The target is a sigma factor-like helix-turn-helix DNA-binding protein from Lentzea, or possibly one domain of it. The binding site spans several helical stretches and the loops beside them, including both ends of the chain.

Target sequence: MTTRGTRTPGAGLVADALSALEPEHRVVVVRAFYGGESVTELSAALGLSRAVVKFRLHLGLHAFRKALQENGVMES

The binder is an antibody Fv, and it starts as: VH: EVKLVESGGGLVQPGGSRKLSCAASGFTFSKYFMAWVRQAPGKGPEWVAFITQKGKSIYYADTVTGRFTISRENAKNTLYLEMSSLRSEDTAMYYCARQDFIDGFFTPFDYWGQGTSVTVSS VL: DVVMTQTPLSLPVSLGDQASISCRSSQSLKISGGSSALHWYLQKPGQSPKLLIYKGSNRFSGVPDRFSGSGSGTDFTLKISRVEAEDLGVYFCSQNFLGNTTFGGGTKLEIK

Predicted complex (target, then binder):
């Protein structure tokens, strides 16, 4: 059983799962998936092709879901 | 009908302890994250603690860390909050609420119990 | 922490009036899919909060269509097209961006 203190309880679960990602995957997951930035906006902001952004987002979301499962999250 | 019923509140002296219970019915309890949310008089709610579906992960607000313990018994459809070292700032209505995690996002708290009042006073 | 600021603190109305309540967040709540991590609750006197609107504009089950939510980013509005007696109480906005749930201080909808 894992116990952690945070400012809000849910922030800890998301933060723990995101910390398990490689930095390049984490940045696109946070900015695109949670922050709502488009692939085009991220491509410009990060200096990456749209294809690389899409690929990193795909891999990042997969790793994020896996990290959540390892922390005991069962998705509906 | 989704129903959550809290109990165990009351008047407590500073430094005292209390254990709250929340009885759940009308849904598959073990499918949901469960949370305790408190509301001090005249204030907005504050998310206090939450526990994953099977209890593998547990998280607390910084204001209660080390003093409160959340737990659940899925076989009994019951959520608990053990409170110790209570302070006047813990005075609030305590609600249990359910939450899901769908496609990477927490849902809002869609159903809340009616609450149980805890008053910490000399 | 994301700070949620509601205005007005108190909103006196006559039954049948349109009511409009504002909520502002200290940072963008925009998420993928064009929605926002912003939700509205009604707490009637002596009751617990009840979910009304989720993700900015989606009505929760059983919520009448006279309730509508709008806005995006940092500025959000809850509208009630024709206030009924059962709508009286305190309205809270709430955000849960990145699992960091915070609530506004509330707006009391009351009879003039």
């Amino acid at each position: 059983m894992t116990t952690r203190g945070t400012r809000t309880p849910g922030a800890g679960l998301v933060a723990d799962a995101l910390s398990a990602l490689e930095p390049e995957h984490r940045v696109v997951v946070v900015r695109a998936f949670y922050g709502g930035e488009s692939v085009t906006e991220l491509s410009a902001a990060l200096g990456l092709s749209r294809a690389v952004v899409k690929f990193r987002l795909h891999l990042g979301l997969h790793a994020f879901r896996k990290a959540l499962q390892e922390n005991g999250v069962m998705e509906s | 009908e989704v129903k959550l019923v809290e109990s165990g509140g009351g008047l407590v002296q500073p430094g005292g302890s209390r254990k709250l219970s929340c009885a759940a019915s009308g849904f598959t309890f073990s499918k949901y994250f469960m949370a305790w949310v408190r509301q001090a008089p005249g204030k907005g709610p504050e998310w206090v603690a939450f526990i994953t579906q099977k209890g593998k992960s547990i998280y607390y607000a910084d204001t209660v860390t080390g003093r409160f313990t959340i737990s659940r018994e899925n076989a009994k459809n019951t959520l608990y909050l053990e409170m110790s070292s209570l302070r006047s700032e813990d005075t609030a209505m305590y609600y249990c609420a359910r939450q899901d995690f769908i496609d990477g996002f927490f849902t809002p708290f869609d159903y809340w119990g009616q609450g149980t009042s805890v008053t910490v006073s000399s | 922490d994301v700070v949620m600021t509601q205005t007005p603190l108190s909103l006196p109305v006559s039954l049948g009036d349109q009511a409009s309540i504002s909520c502002r967040s200290s940072q963008s709540l925009k998420i993928s899919g064009g929605s926002s991590a912003l939700h509205w609750y009604l707490q009637k006197p002596g009751q617990s909060p009840k979910l009304l609107i989720y993700k900015g504009s989606n009505r929760f089950s059983g919520v009448p269509d006279r309730f509508s939510g709008s806005g995006s980013g940092t500025d959000f509005t809850l509208k009630i097209s024709r206030v009924e007696a059962e709508d009286l109480g305190v309205y809270f906005c709430s955000q849960n961006f990145l699992g960091n749930t915070t609530f506004g201080g509330g707006t009391k909808l009351e009879i003039k």

Every structure and outcome here is a computational prediction, and nothing is measured in an assay. Binder residues carry H: or L: for the heavy or light chain, numbered sequentially along each, and unprefixed residues belong to the target. Each design is made from, and compared with, the template, meaning the best design so far.

L:Lys30 rests against Gly36, and L:Ile31 against Tyr34. Do L:K30D and L:I31Q together make the binder less effective?

Result: No, it is predicted to be about equally effective, so the template stays. Both new side chains merely graze Tyr34 and Gly35, suggesting that the original contacts contribute little.

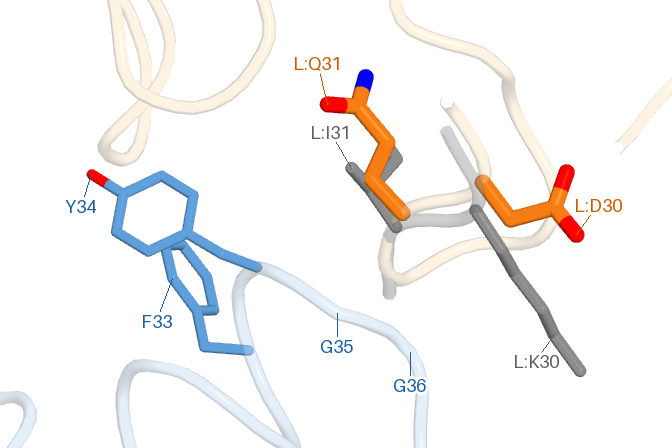
L:K30D and L:I31Q near Phe33, Tyr34, Gly35 and Gly36, with old side chains gray, new ones orange and target residues blue. In every panel, a dashed line is a polar contact in that particular model; only those that persist from model to model count as bonds in the text.

In CDR-H3, H:Asp103 brushes Phe33, while H:Phe105 packs against Phe33 and Tyr34. How would binding shift with H:D103F and H:F105M?

Result: It would likely weaken. H:Phe103 makes little contact, and H:Met105 still meets both rings. Methionine may match them less well than phenylalanine, but either mutation could be responsible.

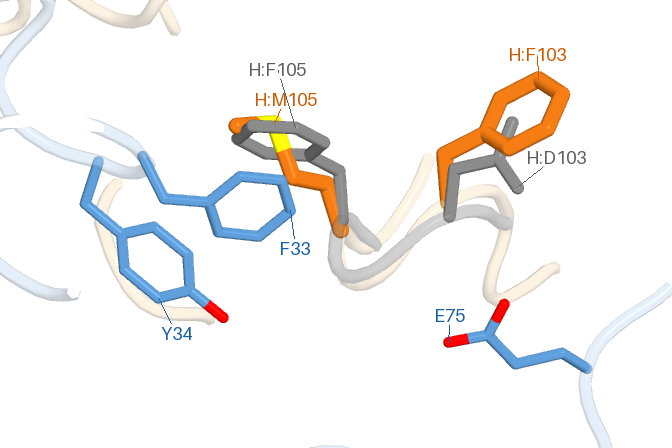
H:D103F and H:F105M with Phe33, Tyr34 and Glu75.

H:Gly104 hydrogen-bonds to Tyr34 through its backbone. Does H:G104D strengthen or weaken the complex?

Result: It weakens the predicted complex greatly, leaving no reliable binding pose. A plausible reason is the cost of stripping water from a carboxylate beside the target's aromatic rings.

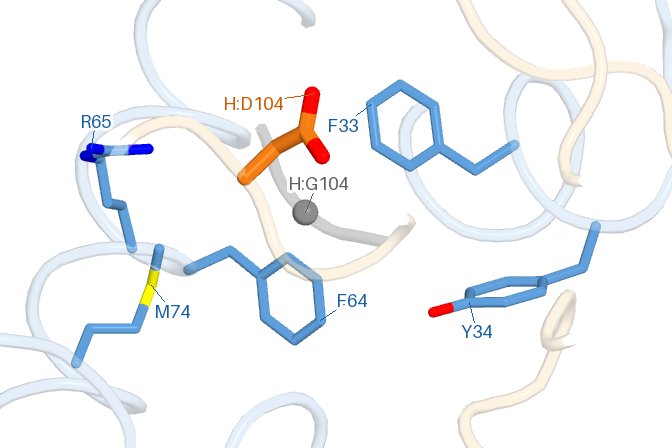
H:G104D with Phe33, Tyr34, Phe64, Arg65 and Met74.

L:Ser32 lies against Phe33 and hydrogen-bonds to its backbone through both main chain and side chain. Should we consider L:S32L a downgrade?

Result: Yes, a predicted downgrade. Leucine keeps the packing and the main-chain bond, but has no hydroxyl for the second bond. That loss, along with a few heavy-chain contacts, may explain the decline on this template.

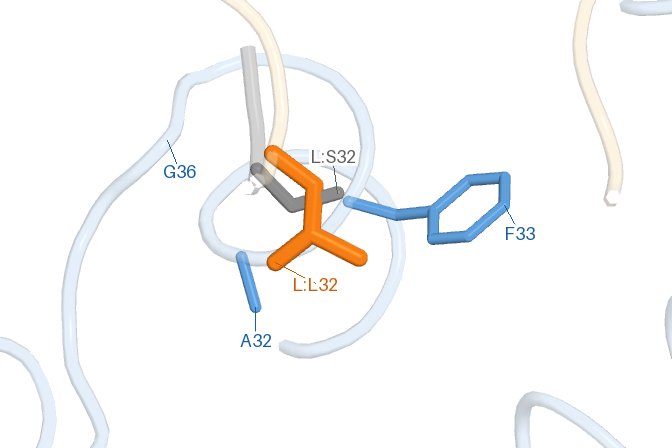
L:S32L beside Ala32, Phe33 and Gly36.

H:Ile102 hardly reaches Ser76, and L:Leu98 packs against Tyr34. Does a design with H:I102N and L:L98V outperform the template?

Result: No, it is predicted to underperform badly, and no dependable pose emerges. Both mutations remove hydrophobic bulk, but we cannot tell which matters more.

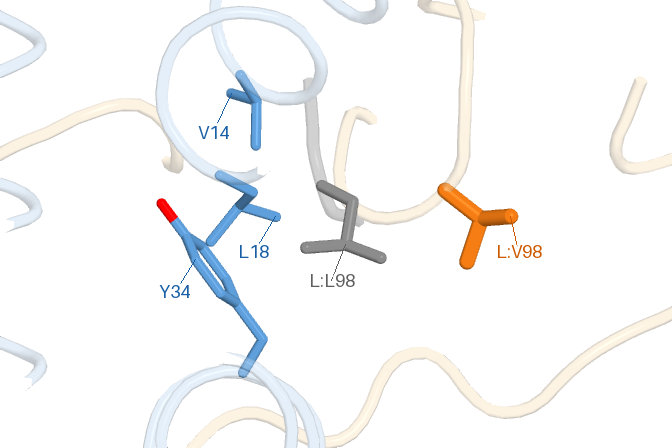
L:L98V, laid onto the template's pose, with Val14, Leu18 and Tyr34.

L:Phe97, in CDR-L3, sits against Tyr34 and Gly35. Would we regret ordering L:F97L?

Result: No, predicted binding improves, and this design becomes the template. Leucine keeps the Tyr34 contact and the pose shifts: H:Phe101 gains Leu13 and Val14, while heavy-chain contacts with Pro9 and Gly10 disappear. The smaller side chain may let the binder settle better against the helix.

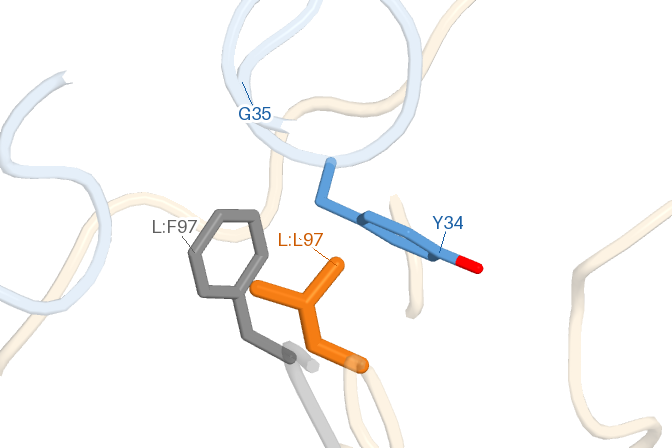
L:F97L with Tyr34 and Gly35.

H:Phe33, in CDR-H1, packs against Leu13 and Val73. Does H:F33L make the binder less effective?

Result: Yes, less effective in the prediction. Leucine holds no lasting contact, the pose moves, and H:Phe101 loses Leu13 and Val14. The ring's reach appears necessary to bridge its two partners.

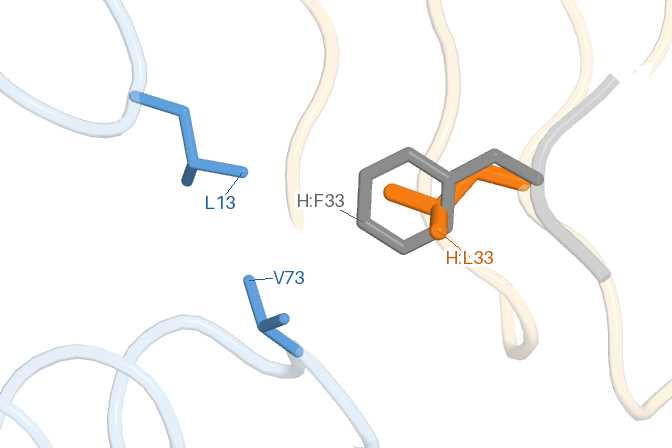
H:F33L with Leu13 and Val73.

H:Phe105 lies against the rings of Phe33 and Tyr34. How would binding shift with H:F105L?

Result: It would likely weaken. Leucine touches the same two residues, so being hydrophobic seems insufficient. A flat aromatic face probably fits them better.

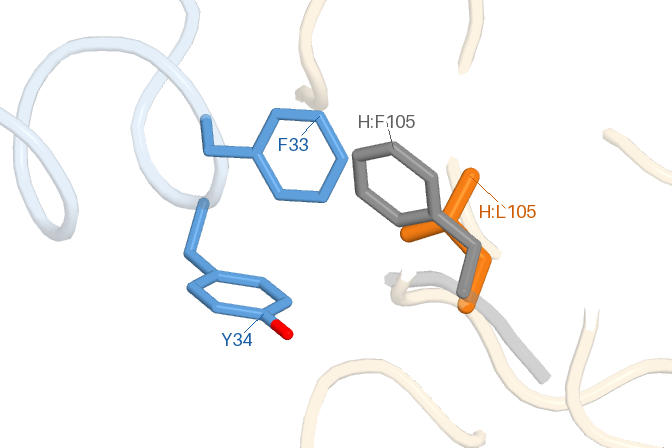
H:F105L against Phe33 and Tyr34.

Return to H:Phe33, which bridges Leu13 and Val73. Does H:F33Y strengthen or weaken the complex?

Result: It weakens the modelled complex sharply. Tyrosine keeps Val73 and hydrogen-bonds to the Met74 backbone, but the pose shifts, and both it and H:Phe101 lose Leu13. The new bond apparently cannot repay the lost hydrophobic packing.

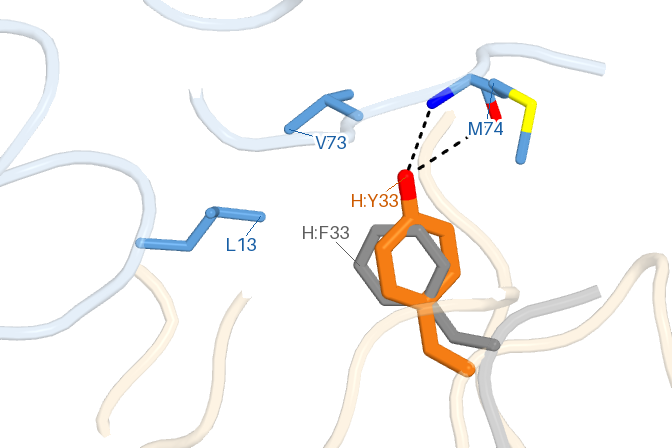
H:F33Y with Leu13, Val73 and Met74.

H:Ser57 hydrogen-bonds to the Asn71 backbone, and L:Leu97 packs against Tyr34. Is a design with H:S57N and L:L97V a downgrade?

Result: Yes, a large predicted downgrade. H:Asn57 loses the bond and lies against Leu13 instead, while the shorter L:Val97 scarcely reaches Tyr34. Either loss, or both, could account for it.

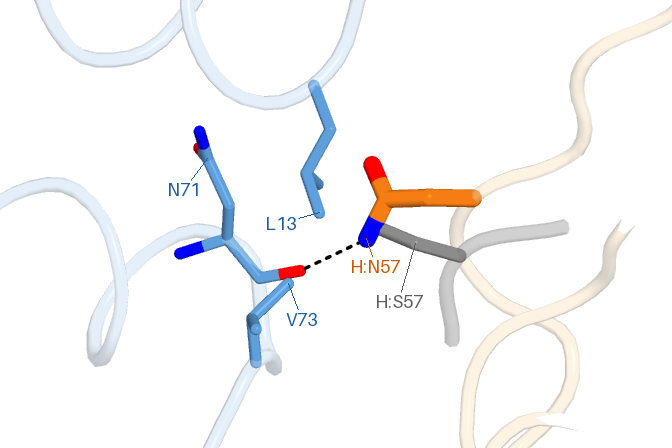
H:S57N with Leu13, Asn71 and Val73.

Consider again H:Phe105 and its partners, Phe33 and Tyr34. Does H:F105R outperform the template?

Result: No, it is expected to fall far short. Arginine packs against Phe33 and hydrogen-bonds to its backbone, but both it and L:Leu97 lose Tyr34. A flexible, charged side chain seems a poor substitute for the ring.

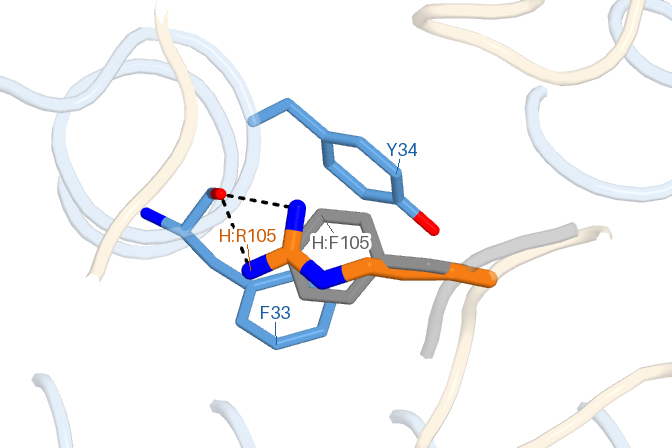
H:F105R with Phe33 and Tyr34.

H:Phe33 reaches both Leu13 and Val73 in the template. Would we regret ordering H:F33V?

Result: Probably, since predicted binding gets much worse. Valine has no steady contact, and H:Phe101 again leaves Leu13 and Val14 as the pose shifts. With leucine and tyrosine also faring poorly, this position seems to need a long, wholly nonpolar side chain.

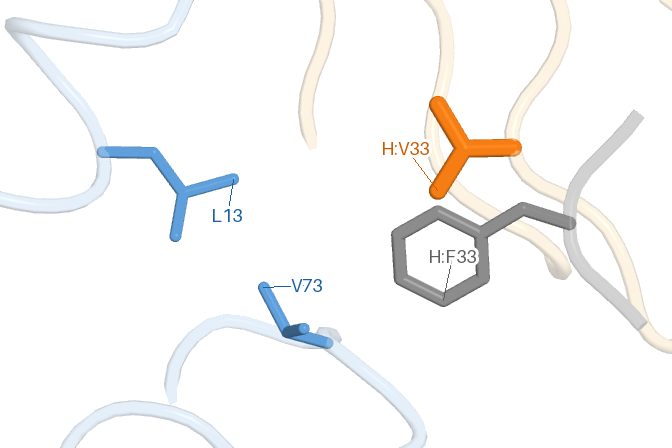
H:F33V with Leu13 and Val73.

H:Gly104 offers only its backbone bond to Tyr34, and L:Ser32 has packing and a main-chain bond with Phe33. Do H:G104F and L:S32L together make the binder less effective?

Result: No, it is predicted to be more effective, and both mutations enter the template. In a shifted pose, H:Phe104 keeps the backbone bond and packs against Phe33, Leu61, Phe64, Arg65 and Leu68, while L:Leu32 adds Ala32. Filling that largely hydrophobic pocket is an attractive explanation, especially as L:S32L alone fared worse earlier. However, the template has changed since then, and H:G104F is not tested alone.

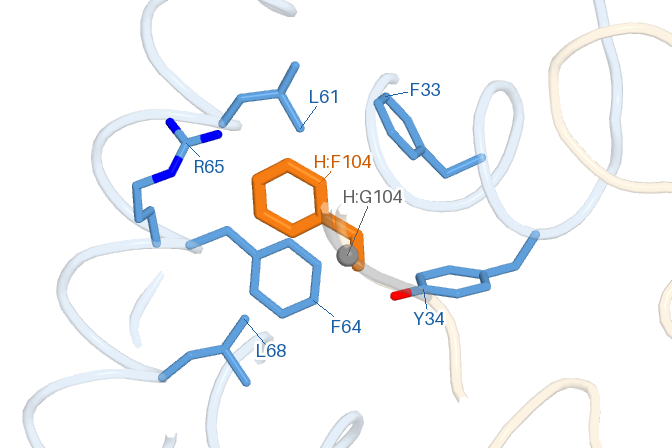
H:G104F with Phe33, Tyr34, Leu61, Phe64, Arg65 and Leu68.

H:Ser57 still hydrogen-bonds to the Asn71 backbone. How would binding shift with H:S57N by itself?

Result: It would likely weaken. Asparagine only skims Asn71 and Val73, and nearby H:Gln53 and H:Lys54 lose Met74. Serine's short reach seems to suit this backbone bond, which asparagine misses in both designs that carry it.

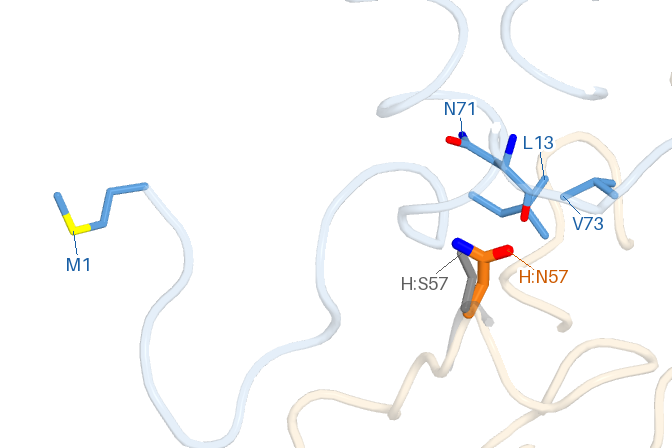
H:S57N with Met1, Leu13, Asn71 and Val73.

H:Asp100 hydrogen-bonds to Ser76 in the starting design but has no stable target contact in the template. Does H:D100N strengthen or weaken the complex?

Result: It strengthens the predicted complex, giving us a new template. The mutation removes a negative charge, but asparagine has no stable partner either, so the contacts do not explain the gain.

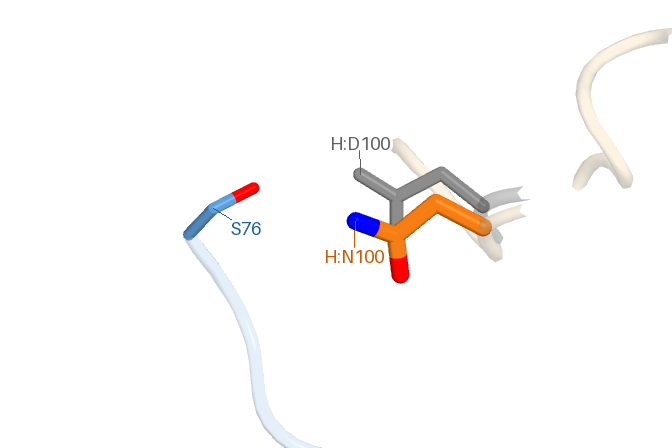
H:D100N with Ser76.

H:Phe104 fills the pocket formed by Phe33, Leu61, Phe64, Arg65 and Leu68. Is H:F104H a downgrade?

Result: Yes, a predicted downgrade. Histidine retains Phe33, Phe64 and the backbone bond to Tyr34, but loses the rest. Its smaller, more polar ring probably fills the pocket less well.

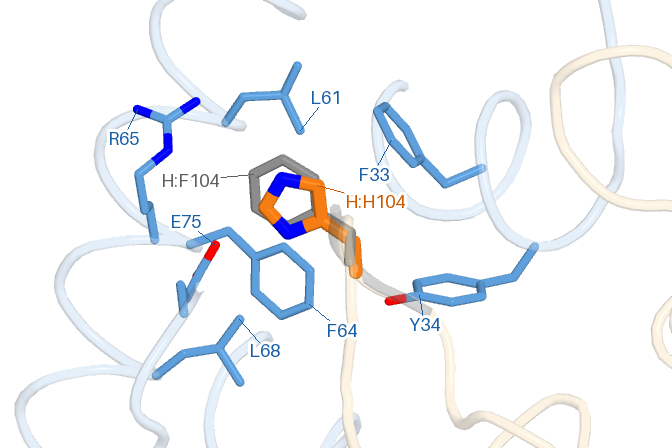
H:F104H with Phe33, Tyr34, Leu61, Phe64, Arg65, Leu68 and Glu75.

L:Leu32 packs against Ala32 and Phe33, and L:Leu98 against Val14 and Tyr34. Does a design with L:L32S and L:L98V outperform the template?

Result: No, it is predicted to underperform. L:Ser32 keeps Phe33 but loses Ala32, and L:Val98 trades both its partners for Pro9. Both designs carrying L:L98V fare worse, which hints that leucine's length matters, though neither isolates it.

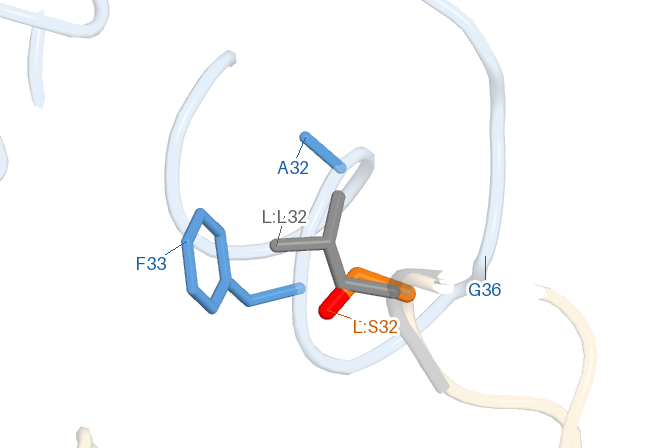
L:L32S with Ala32, Phe33 and Gly36.

H:Phe104 packs from Phe33 across to Leu68, with its backbone bonded to Tyr34. Would we regret ordering H:F104Y?

Result: Not really, as predicted binding is about unchanged, and the template stays. Tyrosine makes the same contacts, so the pocket appears to tolerate a hydroxyl without rewarding it.

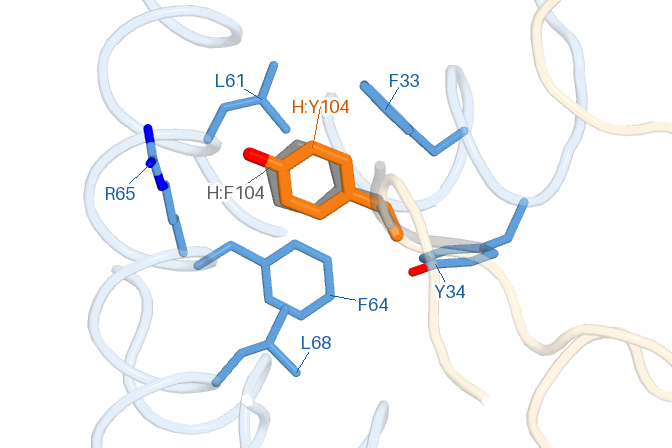
H:F104Y with Phe33, Tyr34, Leu61, Phe64, Arg65 and Leu68.

The best design overall carries L:F97L, H:G104F, L:S32L and H:D100N. It is predicted to bind far better than the starting design, with a confidently modelled interface.

Its sequence is: VH: EVKLVESGGGLVQPGGSRKLSCAASGFTFSKYFMAWVRQAPGKGPEWVAFITQKGKSIYYADTVTGRFTISRENAKNTLYLEMSSLRSEDTAMYYCARQNFIDFFFTPFDYWGQGTSVTVSS VL: DVVMTQTPLSLPVSLGDQASISCRSSQSLKILGGSSALHWYLQKPGQSPKLLIYKGSNRFSGVPDRFSGSGSGTDFTLKISRVEAEDLGVYFCSQNLLGNTTFGGGTKLEIK

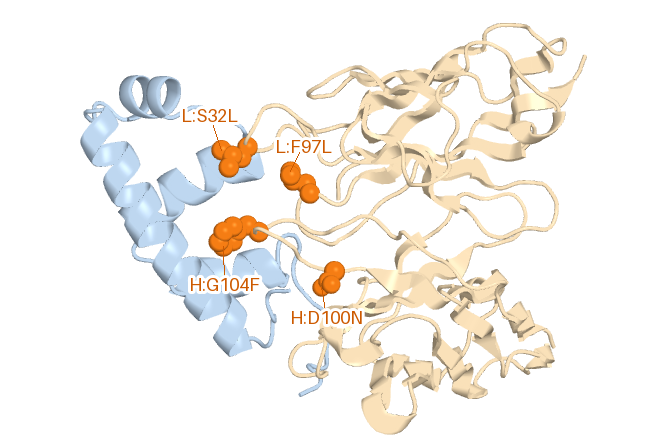
The whole final complex, with the target pale blue, the binder pale orange and side chains that differ from the start as orange spheres.

So what does this target want from a binder? The predictions favor aromatic rings on its hydrophobic surfaces: H:Phe33 bridging Leu13 and Val73, H:Phe105 against Phe33 and Tyr34, and phenylalanine or tyrosine at H:104 in the pocket lined by Leu61, Phe64 and Leu68. H:Phe101, never mutated, adds packing against Leu13, Val14, Leu68 and Val73.

Around these, they favor leucine over phenylalanine at L:97, serine at H:57 for the bond to Asn71, and asparagine over aspartate at H:100. Leucine at L:98 looks worth keeping, and leucine at L:32 has support only alongside H:Phe104. L:30 and L:31 appear tolerant.

The predictions argue against smaller side chains at H:33, H:104 or H:105, against aspartate at H:104 or arginine at H:105, and against trading hydrophobic packing for a new hydrogen bond, as tyrosine does at H:33.